# Nanobody designs against a bacterial DUF4258 domain-containing protein

Target sequence: MFEVIDFSVHLLLKIEILKSHDINISKEIIEDIVRFPDKIEMGYKGRQIAQKGFDETHVLRVIYETKPEKILVITVYPGRRSRYEKD

Starting nanobody, numbered sequentially rather than by an antibody scheme: QLQLVETGGGLVKPGGSLRLSCVVSGFSLELFQMAWVRQAPGKELEWVSSIMSLEDITYYEDSVKGRFTISTDNAKNTLYLQMSSLKPEDTAVYYCARTIIYGTPDTSEFDHWGQGTQVTVSS

Computed backbone of the complex, before any changes:
Amino acid sequence: MFEVIDFSVHLLLKIEILKSHDINISKEIIEDIVRFPDKIEMGYKGRQIAQKGFDETHVLRVIYETKPEKILVITVYPGRRSRYEKD
Amino acid sequence: QLQLVETGGGLVKPGGSLRLSCVVSGFSLELFQMAWVRQAPGKELEWVSSIMSLEDITYYEDSVKGRFTISTDNAKNTLYLQMSSLKPEDTAVYYCARTIIYGTPDTSEFDHWGQGTQVTVSS
Repeated sequence: MFEVIDFSVHLLLKIEILKSHDINISKEIIEDIVRFPDKIEMGYKGRQIAQKGFDETHVLRVIYETKPEKILVITVYPGRRSRYEKD
Repeated sequence: QLQLVETGGGLVKPGGSLRLSCVVSGFSLELFQMAWVRQAPGKELEWVSSIMSLEDITYYEDSVKGRFTISTDNAKNTLYLQMSSLKPEDTAVYYCARTIIYGTPDTSEFDHWGQGTQVTVSS
């Protein structure tokens, strides 16, 4: 069974800011990245970072926390493939 | 409307320290990658350091790592660069800048810049 995915206030605000920069990221895209990432890294304070290709030069990185009953998505950001797709 | 204002530059002797500040208005700095970028006389822009304060991620150019510390005070919407063990090659105008794209050494992706503050390291 897929876990419940919930979105922080910060994440929702980030989606709107990205949209104003012509980077349209839906909640469905973020959920897909969390469930089916290209890779997962460990972040600070026990957070995970799910990463997936976004376009020719960028990936999306989604930072989330795993809680007992849900996954809480903290933020999302685009990043350069050259920085984040080493190895 | 959007403003980034650097202060704290000056003349300092080699081995000295300086703290740069960048006061931001018109946006919340924690929603962006904030960066320090410098330009020495006759040289190209050189990225120095970045912070994504909400994500608790910092990056440094190799030549400043261990000597410079980037930080923020989100309540004051202010970005800092603490510089120590300063060398003559650190002499430059220092700019603060923002971008929505993370992990950038490429300065072409910064969309807003401050006016710069001069740092001079000299005997």

All structures and binding effects here were predicted by computer, not measured.

## E55→L and G103→Y

In the starting nanobody, E55 in CDR2 formed a salt bridge with target K14, hydrogen-bonded to T75 and lay against I63, T75 and Y77. G103 in CDR3 grazed target R80, R83 and Y84. The variant was predicted to bind worse and was dropped. Neither new side chain could be placed reliably, so lost charge and crowding remained only possible causes.

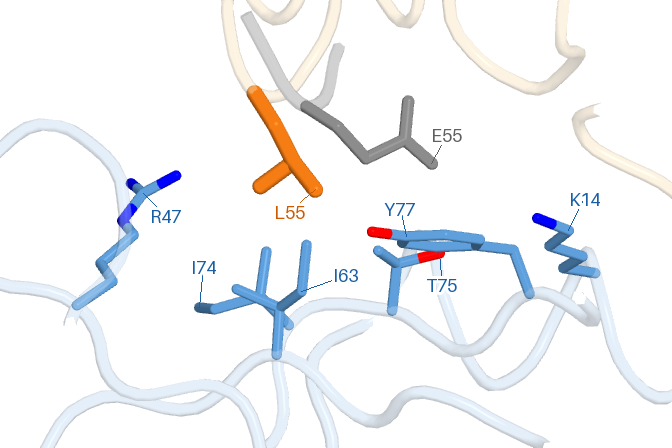
E55→L near target K14, T75 and Y77, with the old side chain gray, the new one orange and target residues blue. The close-ups each come from a single predicted structure, whose polar contacts are dashed; the description keeps to bonds found in a majority of the models.

## L54→H and T104→F

L54 in CDR2 rested on target H10, and T104 in CDR3 on target R80. With these changes, the target was expected to be held about as tightly, so the parent stayed. Binder H54 added a hydrogen bond to target H10, while F104 met target R83 instead of R80, apparently for no net benefit.

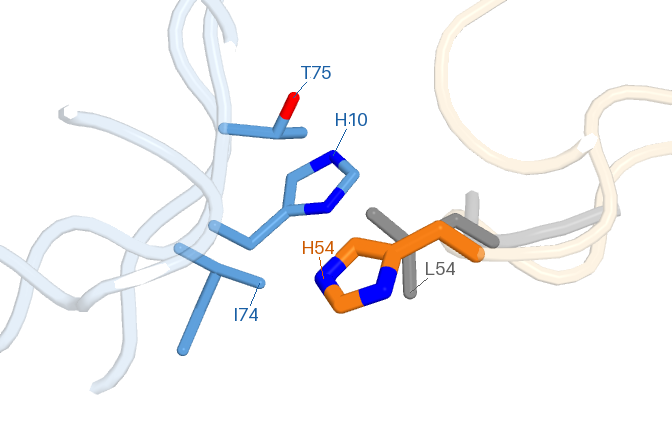
L54→H beside target H10, I74 and T75.

## M52→A and Y59→P

In CDR2, M52 had no lasting target contact, while Y59 touched target R83 and hydrogen-bonded to Y84. Owing to these changes, the modelled complex strengthened greatly, and this design became the parent.

The new residues made almost no contact themselves. However, binder E55 exchanged its packing against target I63 and T75 for a salt bridge with R61 and a hydrogen bond to Y77. Binder L31 gained a backbone hydrogen bond to target K14. Either smaller side chain, or both, may have let the loop settle differently.

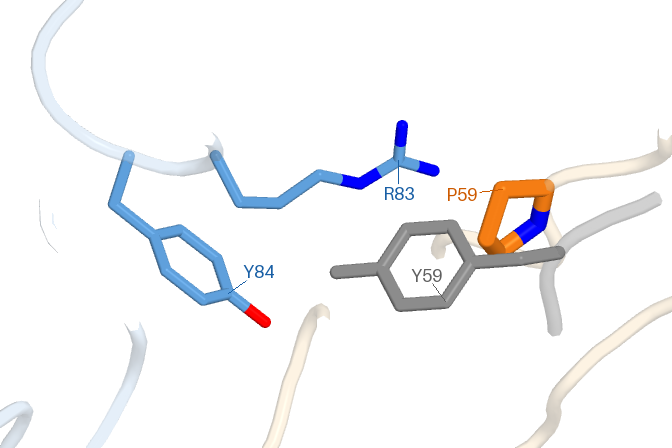
Y59→P beside target R83 and Y84.

## A52→M and I100→V

The parent's A52 had no stable partner, and I100 in CDR3 lay against target K14, L18 and H21. This variant bound worse in the prediction and was set aside. The restored M52 touched target Y77, while V100 reached only H21. Lost hydrophobic coverage, renewed bulk at 52, or both could have been responsible.

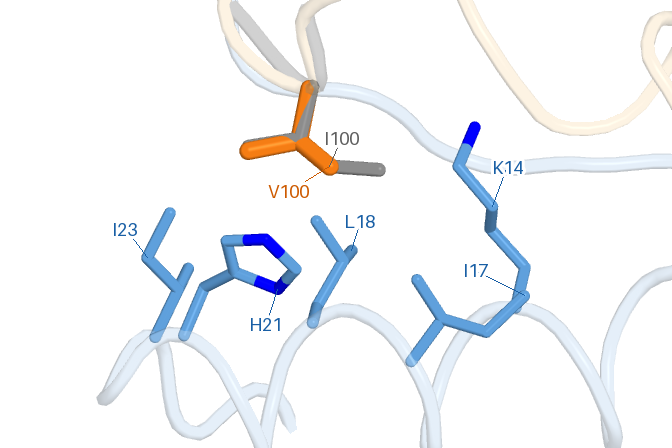
I100→V among target K14, L18 and H21.

## P105→R and E109→D

In CDR3, P105 made no persistent contact, while E109 lay against target R80 in a salt bridge. With both changes, the target was predicted to be held more tightly, and this design became the parent. D109 kept the bridge and R105 found no steady partner. Binder E55 gained packing against target Y84, and binder I101 against R80, suggesting an indirect improvement in fit.

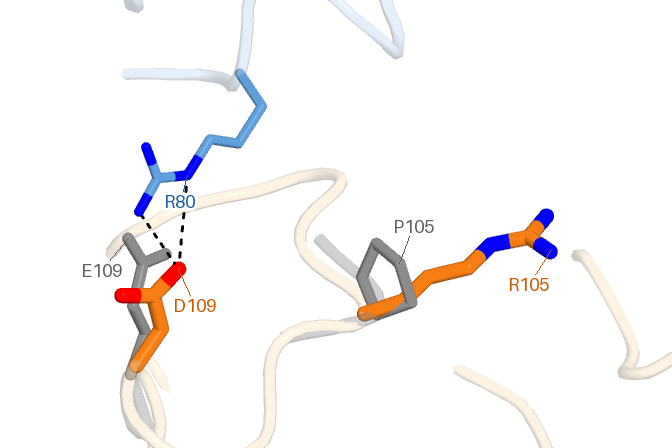
E109→D and P105→R with target R80.

## A52→Y and Y102→F

Binder A52 lacked a steady contact. Y102 in CDR3 hydrogen-bonded to target K14, nestled against Y77 and Y84, and paired its backbone with those of P78 and R80. The changes weakened the computed complex and were not kept.

Y52 reached target Y77. F102, lacking the hydroxyl, lost the K14 bond, and binder I101 left target H58 and P78. The missing bond or the added bulk may have unsettled the fit.

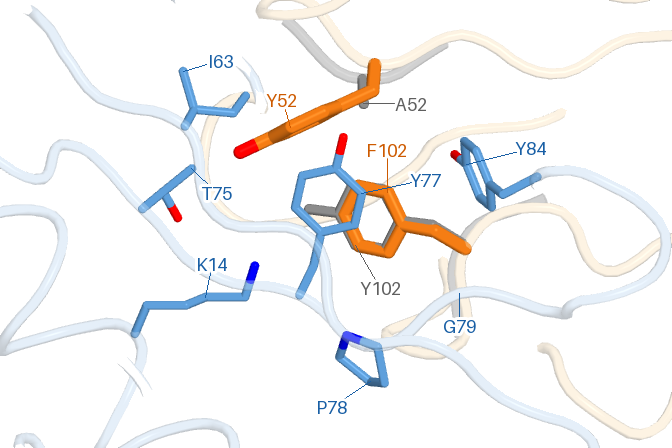
Y102→F and A52→Y near target K14, Y77 and Y84.

## A52→Y and E55→D

While binder A52 had no regular partner, E55 bridged to target R61 and both touched and hydrogen-bonded to Y77 and Y84. The variant was predicted to bind far worse and was discarded. Y52 hydrogen-bonded to target K14 and T75, but D55 kept only the Y77 bond. Aspartate was probably too short to serve all of glutamate's partners.

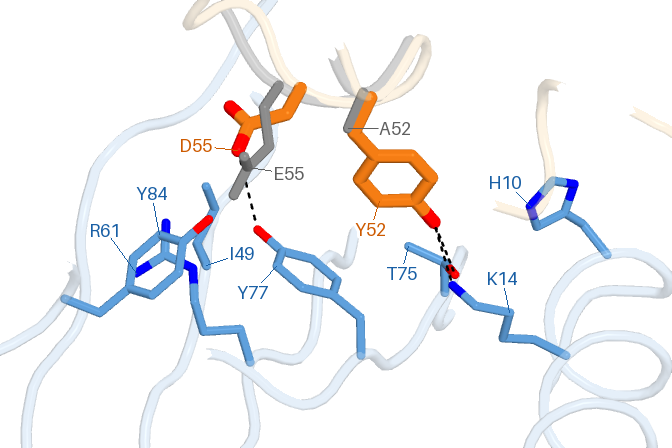
E55→D and A52→Y among target K14, R61, T75, Y77 and Y84.

## E55→D and Y102→F

The parent's E55 linked target R61, Y77 and Y84, and its Y102 touched both tyrosines and bonded to target K14. Had these changes been adopted, the predicted hold would have been far weaker. D55 retained R61 and Y77 but lost Y84, and F102 lost K14. Preserving the charge and the ring was apparently insufficient without those hydrogen bonds.

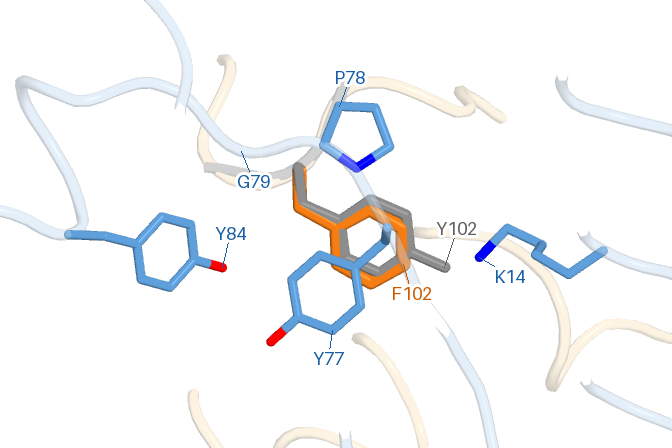
Y102→F beside target K14, Y77 and Y84.

## I101→F and Y102→F

I101 in CDR3 sat against target H58, P78 and R80, next to binder Y102 and its bond to target K14. These changes greatly weakened the modelled complex, and the parent stood. F101 gained target I23 but lost R80, while F102 lost K14 and Y84. The larger ring at 101 may have shifted the loop, compounding the loss of the hydroxyl.

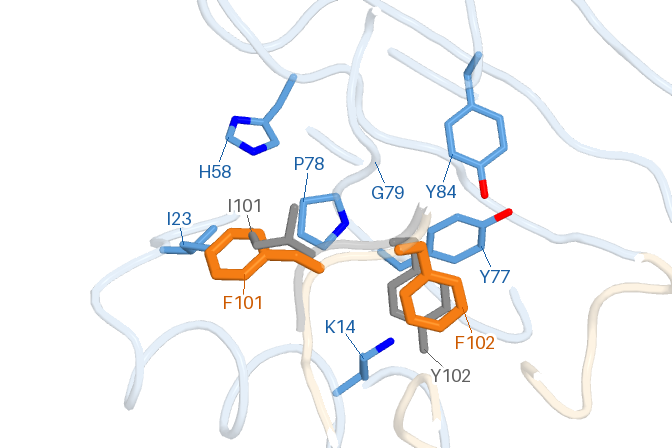
I101→F and Y102→F near target K14, I23, H58 and P78.

## D109→F and D111→G

In CDR3, D109 formed a salt bridge with target R80, and D111 hydrogen-bonded to target H21. The variant was expected to bind far worse and went no further. F109 only brushed R80, and G111 had no stable contact. Removing both polar links without replacement was the likely cost.

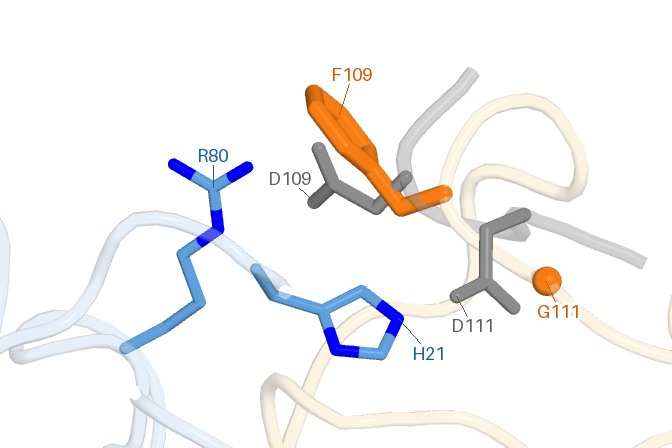
D109→F and D111→G with target H21 and R80.

## E30→Y and L54→P

E30 in CDR1 skimmed target H10, while binder L54 rested on H10 and T75. With these changes, the target was held far more weakly in the model, so the parent remained. Y30 settled on H10, P54 lay against target I63 and T75, and binder Y102 lost its bond to target K14. Proline may have distorted CDR2, though its effect was not isolated.

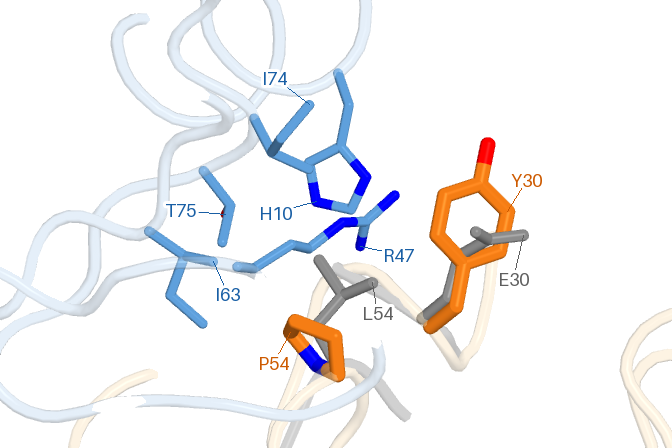
L54→P and E30→Y near target H10, I63 and T75.

## E30→Y and E55→D

Binder E30 scarcely met target H10, whereas E55 engaged target R61, Y77 and Y84. Owing to this pair, the predicted complex weakened, and neither change was retained. Y30 leaned on H10, but D55 held only its Y77 hydrogen bond, again pointing to insufficient reach.

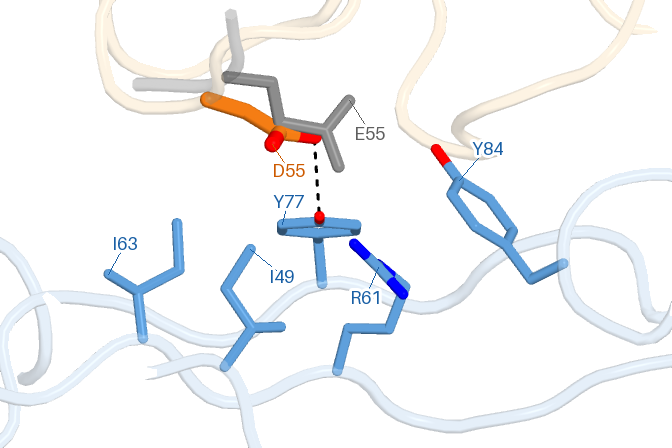
E55→D among target R61, Y77 and Y84.

## R98→K and D109→G

In CDR3, R98 grazed target H21 and D109 paired with target R80. The variant was predicted to bind about equally, leaving the parent in place. Neither new residue made a firm contact, and binder D111 lost its H21 bond. However, binder D106 took over the R80 salt bridge and T104 added a hydrogen bond to R80, which probably compensated.

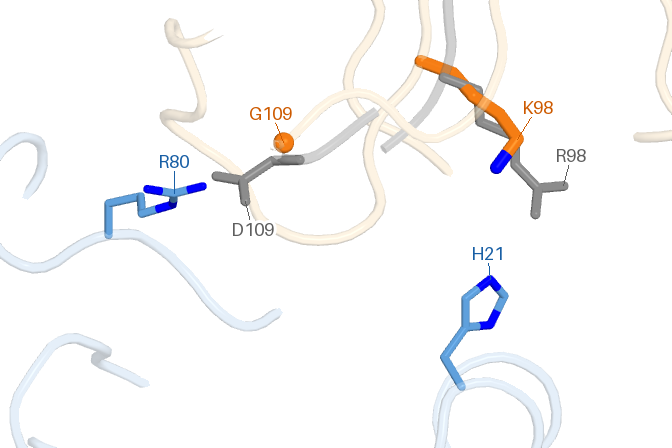
D109→G and R98→K with target H21 and R80.

## E30→Q and Y102→M

Binder E30 brushed target H10, while Y102 engaged target K14, Y77, P78, R80 and Y84. Had this pair been adopted, the computed hold would have been far weaker. Q30 stayed marginal. M102 lost the K14 bond and the backbone pairing with R80, and binder E55 lost its bridge to target R61. The tyrosine thus seemed to support CDR2 as well as its own loop.

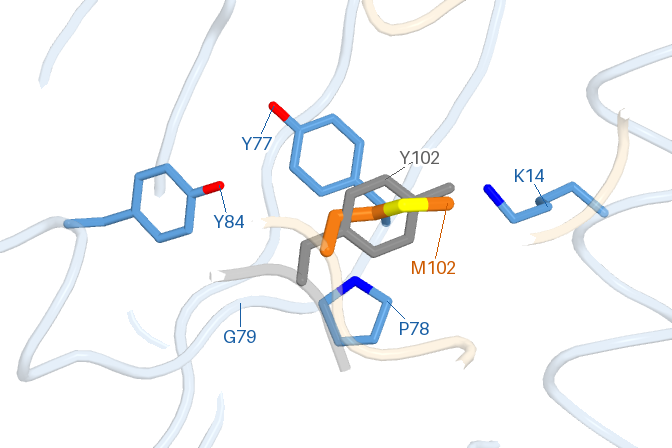
Y102→M beside target K14, Y77, P78 and Y84.

## E30→S and Y102→T

The parent's E30 hardly reached target H10, and its Y102 lay against target Y77 and Y84 while bonding to K14. These changes left the modelled complex much weaker and were rejected. S30 remained peripheral, T102 kept only target Y77 and P78, and binder E55 again lost target R61. Threonine's hydroxyl presumably sat too near the backbone to replace tyrosine's.

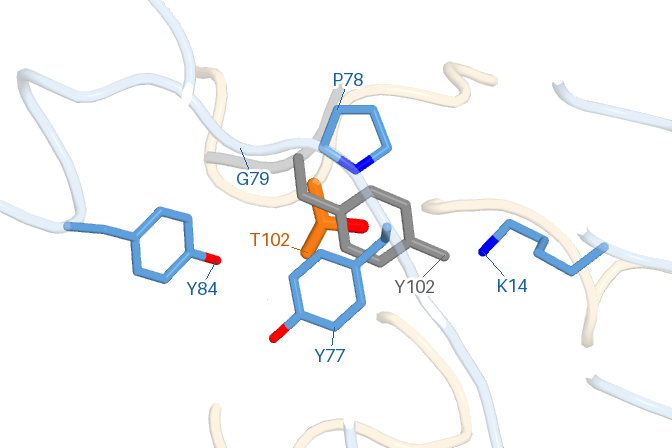
Y102→T beside target K14, Y77, P78 and Y84.

## Y102→R and G103→E

Binder Y102 spanned target K14, Y77 and Y84, while G103 lightly touched target R80, R83 and Y84. The variant was predicted to bind far worse and was dropped. R102 still met both tyrosines but lost the K14 and R80 bonds. E103 pressed against Y84, while binder E55 lost target R61 and Y84. Positive charge near K14 or crowding at Y84 could have explained this.

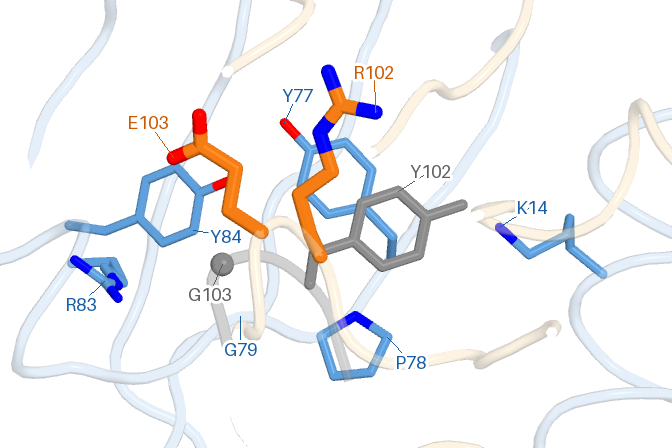
Y102→R and G103→E near target K14, Y77, R83 and Y84.

## M52→A, Y59→P, P105→R and E109→D together

The best design carried these four changes. Its interface was modelled with confidence, and it was predicted to bind far better than the start.

Final sequence: QLQLVETGGGLVKPGGSLRLSCVVSGFSLELFQMAWVRQAPGKELEWVSSIASLEDITPYEDSVKGRFTISTDNAKNTLYLQMSSLKPEDTAVYYCARTIIYGTRDTSDFDHWGQGTQVTVSS

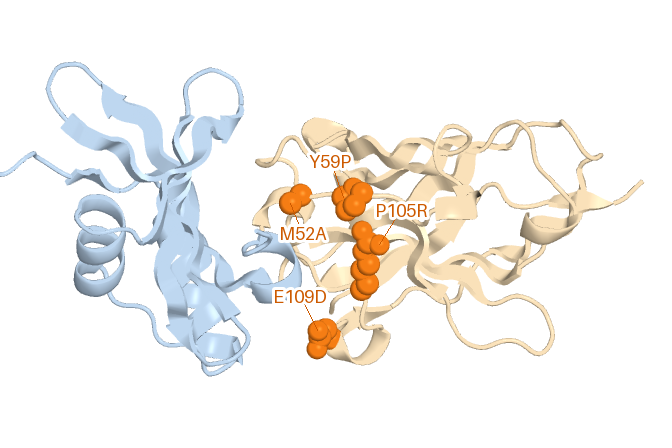
The final complex, with the target pale blue, the binder pale orange and the changed side chains as orange spheres.

The predictions favored a binder built around E55, long enough to join target R61, Y77 and Y84, and Y102, offering a ring to those tyrosines and a hydroxyl to K14. Every design that replaced either fared worse, although changes always came in pairs.

Around that core, they favored aliphatic side chains: L54 against target H10 and T75, I100 against L18 and H21, and I101 against H58, P78 and R80. Binder L31 and F32 covered target I17 but were never varied. Target R80 appeared to want an acidic partner, from binder position 109 or 106, and compact A52 with P59 gave the largest predicted gain.

The predictions argued against bulk at 52, proline at 54, shorter side chains at 55 or 100, a ring at 101, larger residues at 103, and removing both acids at 109 and 111.